Side-chain substitutions in a minibinder against a molybdopterin-binding domain

The surface covered by the binder consists mainly of strands and neighbouring loops on an oxidoreductase molybdopterin-binding domain-containing protein from Chloroflexota. The binder is a helical protein of 80 residues. All structures and binding outcomes described here are computed, and none is measured.

The target sequence, possibly one domain of the protein, is: MTHPHSDESAWLHGHAHEPNPAPPTQVTAITVNPPSAPPLTIDVADLHRLPTSEATGCYIVSTGHGTSGPFTFAGVRLGDLIDHVLGKEANWRYADVVSADGFGTRVHAHEAYAATGQPILMAHTLDGAPLTRAQGLVRLIVPTETDDALRQVKWVAKIRIQ

The starting binder is: SELEKLESLVEDPDEEMVKALKKALEYMKKQGTPEEVDQFIEYLQQASEYFKRYFKGMSPENVAKLLKKMFEHFKKYYLQ

Modelled complex:
């Protein structure tokens, strides 16, 4: 019988009624596309070496699958990651953050640098432990998102900056 | 047509699924401009294989509900 024990795959996949067949095994790095420069690569492991921020009380909400959490995520603030890539004086309007599975969302610069509330993260850590590949390895976490995790992306593979 | 594009996001949609997609489209046309609806459908088409997997096994009611939520989300973050 179907049981809540299979929910790790369900809440990790957020947007699927059935789990994906398997996590993408080739995603070990994030391709970053600056507005006016060639793409570059950030290894997932390199995120652990950048300054870390935390967001507590985060939930993963999915129509038809329910709500999982609360979780504490830790990782690199999206604004800090983009500053690392572009330099702090570069102007940009938005970043499209795209999963290896094709799903994506858009984050505007003003959100990435917002001074209030909890940070939007490129998260690599869940409740004190590194995210496993099954858990999404690297996830975009928007702490205020409470609606079907439409702004939260697992297995981040690409960040396109404009 | 717009309905045909939405139908392409679901494998072998039955009559009830087509009705649900039509209701979702009617909602979008009521709550958005023609340009907004066209842009949203284009957005969905760019990740059509993802959405086929995502909607697989989902009830018509839940597909329609999610599409409506996604349209409002799209207007808020992609078109603002």
């Amino acid at each position: 019988m179907t049981h809540p024990h299979s929910d790790e795959s369900a809440w990790l996949h957020g947007h699927a009624h059935e789990p994906n067949p398997a996590p993408p095994t080739q995603v070990t790095a994030i391709t970053v596309n600056p507005p006016s420069a060639p793409p570059l690569t950030i290894d997932v492991a390199d995120l652990h070496r950048l300054p870390t921020s935390e967001a507590t009380g985060c939930y993963i909400v999915s129509t038809g699958h329910g709500t999982s959490g609360p979780f504490t995520f830790a990782g690199v603030r999206l604004g800090d990651l983009i500053d690392h890539v572009l330099g702090k004086e570069a102007n940009w309007r938005y970043a499209d953050v795209v999963s290896a599975d094709g799903f994506g969302t858009r984050v505007h610069a003003h959100e990435a640098y917002a001074a209030t509330g909890q940070p939007i993260l490129m998260a690599h850590t869940l409740d004190g432990a590194p995210l496993t590949r099954a858990q999404g390895l690297v996830r975009l976490i928007v702490p205020t998102e409470t609606d079907d995790a439409l702004r939260q992306v697992k297995w981040v593979a690409k960040i396109r900056i404009q | 047509s717009e309905l045909e594009k939405l139908e392409s996001l679901v494998e072998d949609p039955d009559e009830e699924m087509v009705k649900a997609l039509k209701k979702a489209l009617e909602y979008m046309k009521k709550q958005g401009t023609p340009e907004e609806v066209d842009q949203f459908i284009e957005y969905l088409q760019q990740a059509s294989e993802y959405f086929k997997r995502y909607f697989k096994g989902m009830s018509p009611e839940n597909v329609a509900k999610l599409l409506k939520k996604m349209f409002e989300h799209f207007k808020k973050y992609y078109l603002q």

Each trial modifies the incumbent, the best design so far, and is judged against it.

The first trial combines Tyr43Val in binder helix 3 with Met70Tyr and His73Tyr in helix 4. The starting design has no reliable placement on the target, so the original contacts are unknown. With these substitutions, the binder likely ranks below the incumbent. The variant cannot be placed reliably either, leaving the decline unexplained.

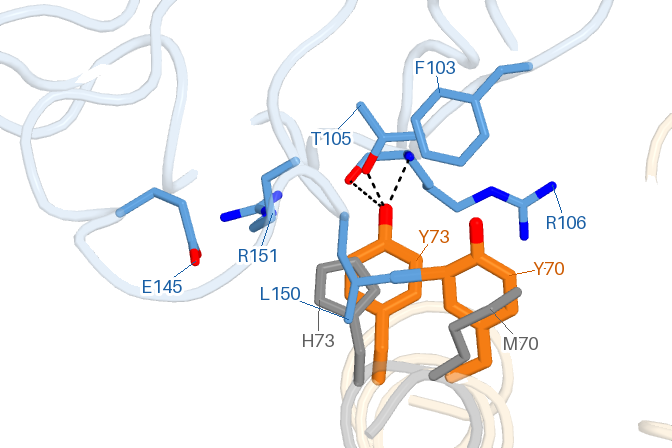
His73Tyr and Met70Tyr near target Phe103, Leu150 and Arg151, with old side chains gray, new ones orange and target residues blue. Each close-up shows one of several predicted models, with close polar atoms joined by dashes; the description keeps to bonds found in a majority of the models.

The second trial makes Gln46Arg in helix 3, again without known contacts. When it is introduced, predicted binding weakens. The placement remains uncertain, and the starting design stays.

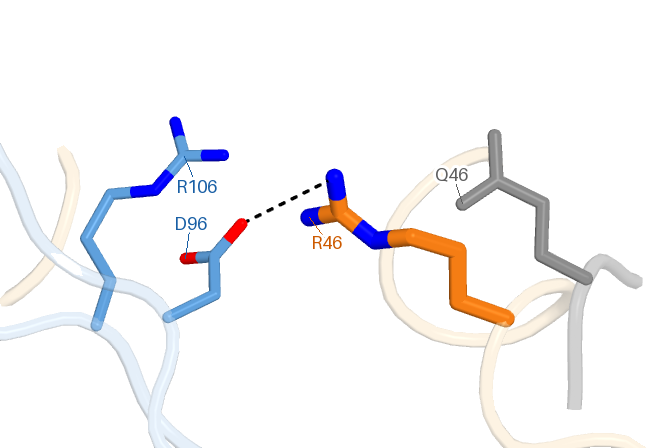
Gln46Arg with target Asp96 and Arg106.

The third trial makes Phe74Tyr in helix 4, whose contacts are likewise undefined. The substitution produces tighter predicted binding and is carried forward. The binder now adopts a defined pose, yet Tyr74 makes no consistent target contact. Its added hydroxyl may act indirectly, through the arrangement of the helices.

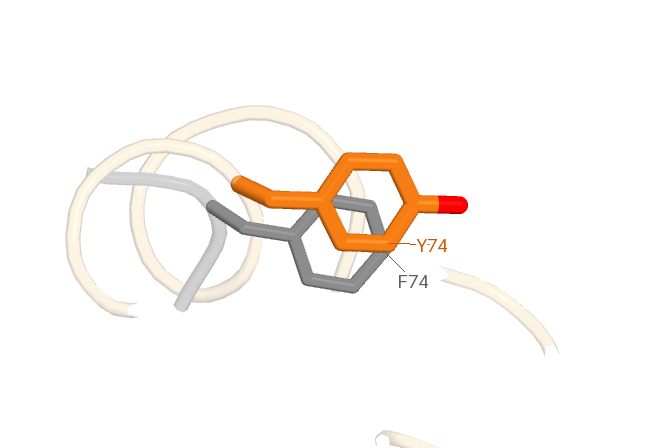
Phe74Tyr, with no target residue close enough to draw.

The fourth trial, Tyr78Asn, replaces a helix 4 residue that hydrogen-bonds to the backbone of target Gly104, Thr105 and Arg106 and rests against the latter two. With asparagine, the binder likely ranks far below the incumbent. The defined pose disappears, suggesting that the long aromatic side chain anchors the binder to this strand.

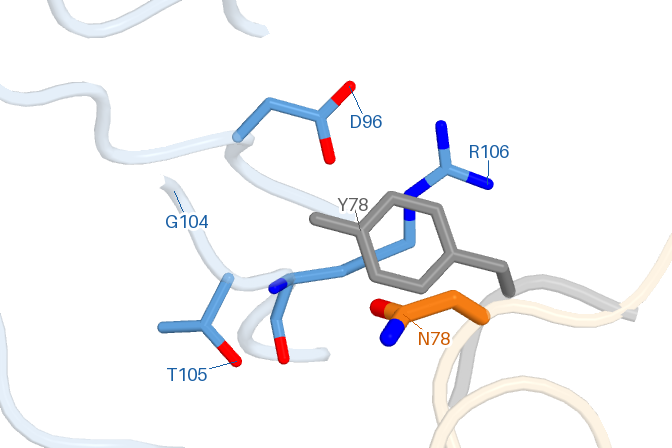
Tyr78Asn, overlaid on the earlier pose, with target Gly104, Thr105 and Arg106.

The fifth trial makes His73Arg, where histidine lies against target Leu150 and Arg151. Modelled binding is left essentially unchanged, and histidine stays. Arginine keeps the Leu150 contact and forms a salt bridge with target Glu145, while binder Tyr54 loses its hydrogen bond to target Ser62. The gains and losses may cancel.

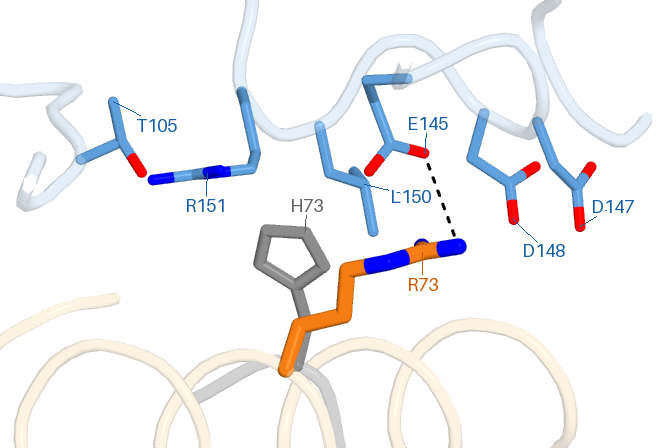
His73Arg with target Glu145, Leu150 and Arg151.

The sixth trial is Tyr54Arg in helix 3. The tyrosine hydrogen-bonds to target Ser62 and meets target His65 through both packing and a backbone hydrogen bond. The substitution produces far tighter predicted binding and is retained. Arg54 trades these contacts for a salt bridge with target Asp148, whose acidic loop probably favors a long, positively charged partner.

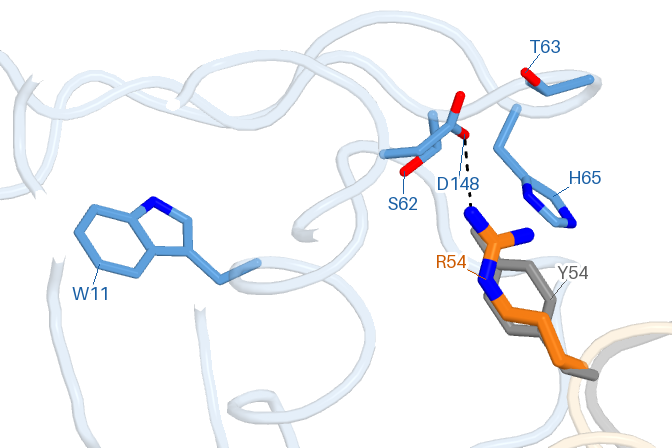
Tyr54Arg with target Ser62, His65 and Asp148.

The seventh trial repeats Gln46Arg on the new incumbent, where glutamine only grazes target Gly102. With this substitution, the binder likely ranks below the incumbent. Arginine also merely brushes Gly102, so the contacts offer no clear explanation.

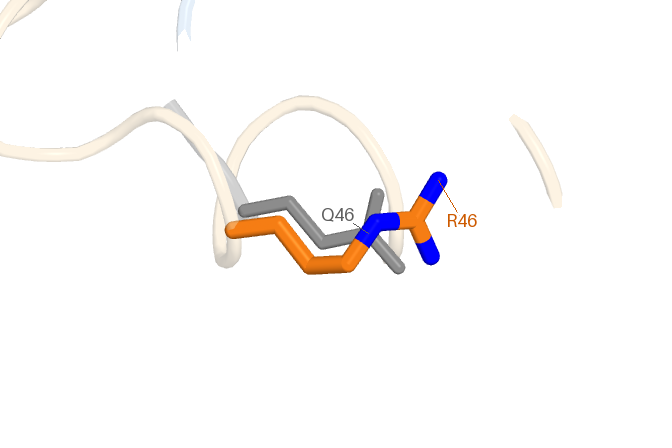
Gln46Arg, with no target residue within drawing distance.

The eighth trial, Met28Ala, shortens a helix 2 residue that has no lasting target contact. When it is introduced, predicted binding improves, and the variant becomes the incumbent. Alanine does not engage the target either, so the benefit may arise within the binder's fold.

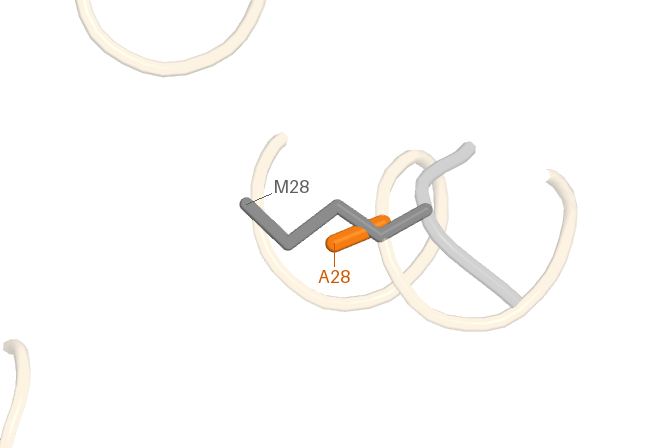
Met28Ala, with no target residue near enough to show.

The ninth trial makes Leu21Ile, also in helix 2 and without persistent target contact. It produces equivalent computed binding and is not kept. Isoleucine stays off the interface, and a new contact between binder Phe51 and target Phe103 brings no evident advantage.

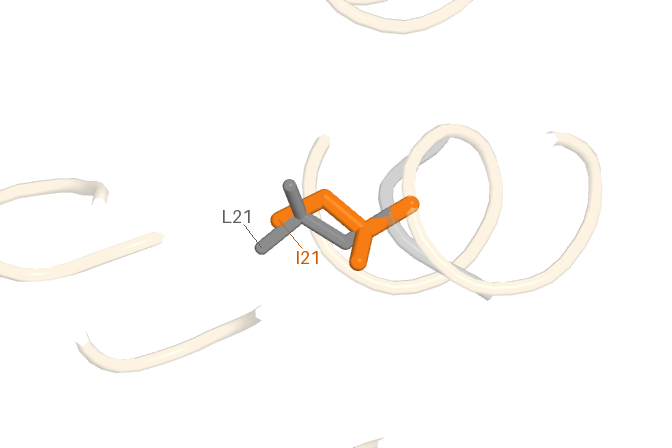
Leu21Ile, with no target residue in range.

The tenth trial is Tyr78Gln. The tyrosine now hydrogen-bonds to the backbone of target Gly104 and Thr105 and lies against Thr105 and Arg106. With glutamine, the binder likely ranks far below the incumbent. Its hydrogen bonds and packing are confined to target Arg106. Neither amide substitutes for tyrosine, which suggests that the ring's reach and broad surface matter.

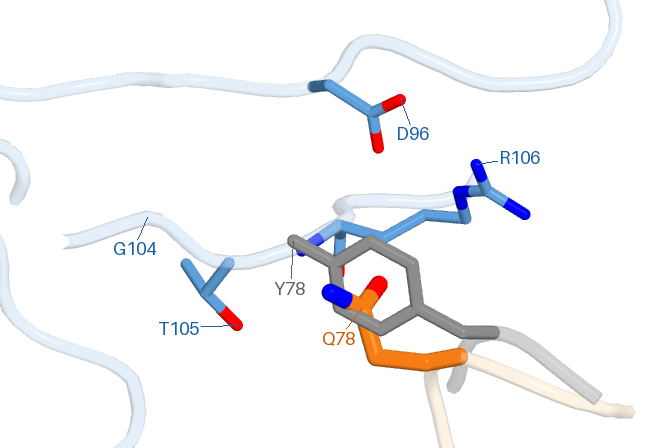
Tyr78Gln with target Gly104, Thr105 and Arg106.

The eleventh trial combines Lys69Arg, His73Tyr and Tyr77Ser in helix 4. Lys69 forms salt bridges with target Asp147 and Asp148 and a hydrogen bond to Thr63. His73 touches target Leu150 and Arg151, while Tyr77 hydrogen-bonds to target Arg151 and, through backbone, His108. When all three are introduced, predicted binding is greatly weakened. No dependable pose remains. Several contacts may be disrupted together, and no single substitution can be blamed.

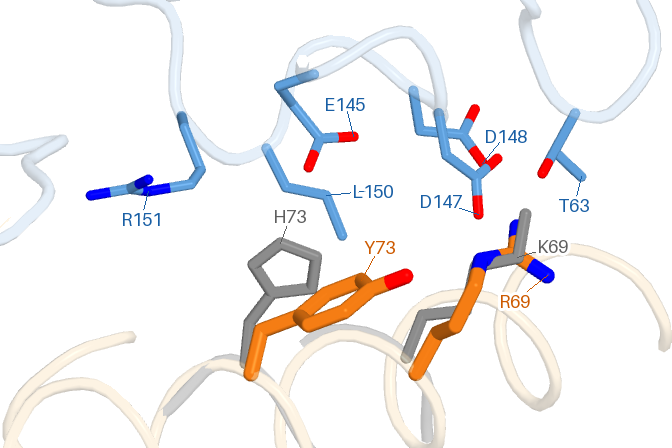
His73Tyr and Lys69Arg, overlaid on the earlier pose, with target Asp147, Asp148, Leu150 and Arg151.

The twelfth trial, Leu66Pro, replaces a helix 4 residue lying against target Asp148. It produces equivalent predicted binding, and leucine stays. Proline touches target Thr63, and binder Arg54 and Met58 gain contacts on the target's Gly64–His65 segment, while binder Lys69 loses its bond to Thr63. The additions may offset that loss and proline's usual cost to a helix.

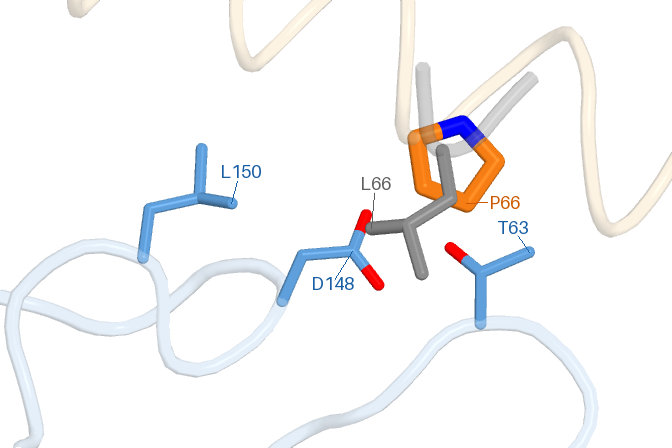
Leu66Pro with target Thr63, Asp148 and Leu150.

The thirteenth trial combines Arg54Lys, Asn62Asp and Tyr74Phe. Arg54 engages both the carboxylate and backbone of target Asp148, Asn62 in helix 4 touches target Thr63, and Tyr74 has no regular partner on the target. With these substitutions, the binder likely ranks below the incumbent. Lys54 hydrogen-bonds to target Ser62 instead, while contacts at the other two positions are unchanged. The lost salt bridge is a plausible cause, but it cannot be separated from the added negative charge or the reversal at position 74.

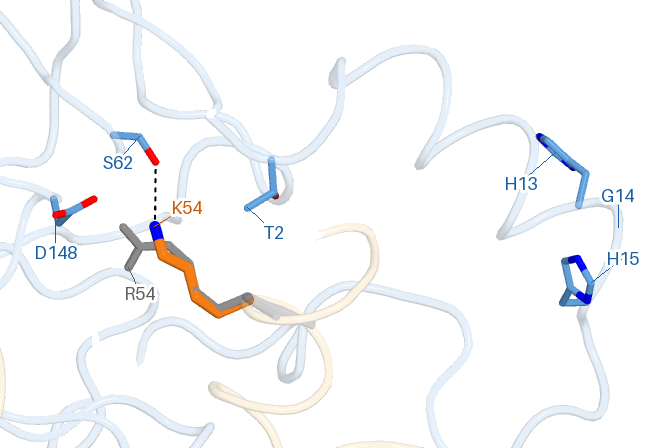
Arg54Lys with target Ser62 and Asp148.

The fourteenth trial combines Tyr50Gly, Arg53Pro and Leu66Phe. In helix 3, Tyr50 rests on target Asp101 and Phe103, and Arg53 forms a salt bridge with that aspartate. Leu66 touches target Asp148. When these changes are introduced, modelled binding weakens sharply. Gly50 makes only a backbone hydrogen bond with Asp101, Pro53 disengages, and binder Arg54 loses its salt bridge, although Phe66 reaches target Leu150 as well as Asp148. Glycine and proline may also destabilize the helix, though the individual effects are unresolved.

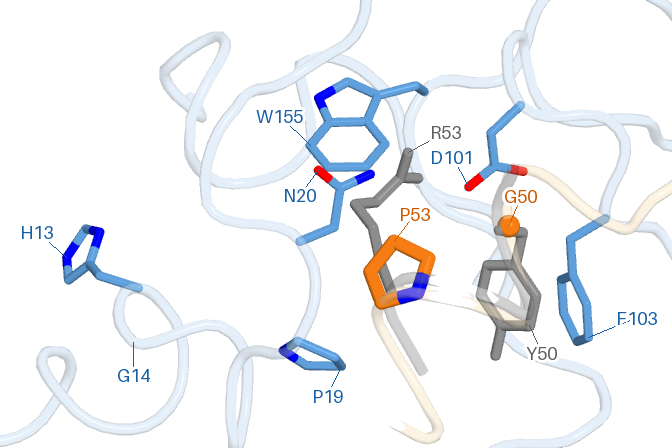
Arg53Pro and Tyr50Gly with target Asp101, Phe103 and Trp155.

The fifteenth trial, Tyr50Ile, alters only the ring that meets target Asp101 and Phe103. It produces far looser predicted binding. Isoleucine touches target Gly102 and Phe103, but binder Arg53 loses its salt bridge to Asp101 and binder Lys69 its hydrogen bond to target Thr63. The tyrosine probably helps seat the binder so that these polar contacts can form.

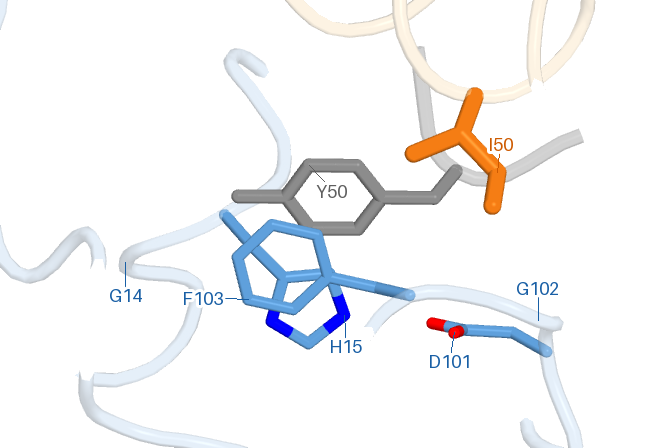
Tyr50Ile with target Asp101, Gly102 and Phe103.

The sixteenth trial combines Gln45Leu and Phe51Leu in helix 3 with Lys68Glu in helix 4, all at positions without sustained target contact. With these substitutions, the binder likely ranks above the incumbent, and all three are kept. The new residues also stay off the target, and binder Ala47 loses its contact with target Gly102. The contacts do not explain the gain, which belongs to the group as a whole.

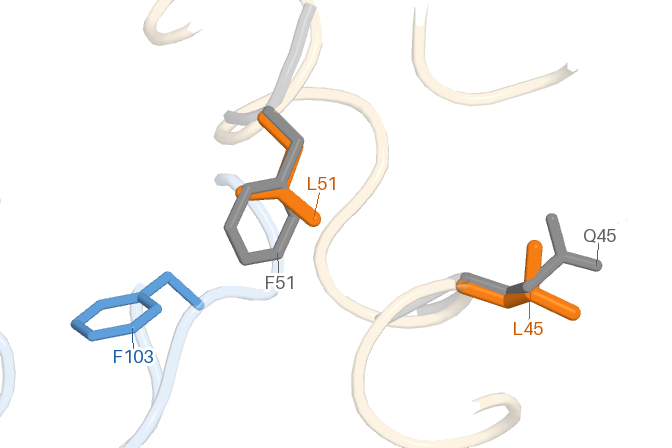
Phe51Leu and Gln45Leu with target Phe103.

The best design overall carries Met28Ala, Gln45Leu, Phe51Leu, Tyr54Arg, Lys68Glu and Phe74Tyr. It is predicted to bind far better than the starting design, with a confidently modelled interface.

Its sequence is: SELEKLESLVEDPDEEMVKALKKALEYAKKQGTPEEVDQFIEYLLQASEYLKRRFKGMSPENVAKLLEKMFEHYKKYYLQ

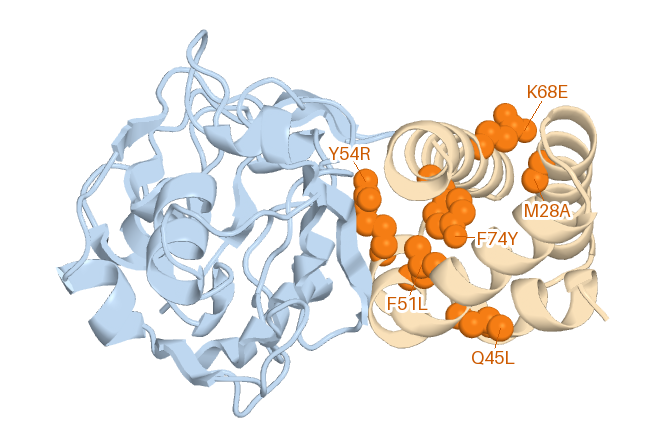
The final complex, with the target pale blue, the binder pale orange and side chains that differ from the start as orange spheres.

The predictions favor a binder that presents aromatic and basic side chains from helices 3 and 4. Tyrosine is preferred at position 78, against the target's Gly104–Arg106 strand, and at position 50, against target Asp101 and Phe103. Arginine at position 54 suits target Asp148. Other modelled contacts are not tested singly: binder Arg53 and Lys69 pair with target aspartates, Tyr43 bonds to the backbone of target Gly104, Met70 covers target Phe103 and Leu150, and Tyr77 meets target His108 and Arg151.

Positions 66 and 73 tolerate proline and arginine, respectively, and positions away from the interface can improve predicted binding. The predictions disfavor smaller, non-aromatic residues at positions 50 and 78, arginine at position 46, and combinations that disturb the salt bridges or put glycine and proline into the contacting face of helix 3.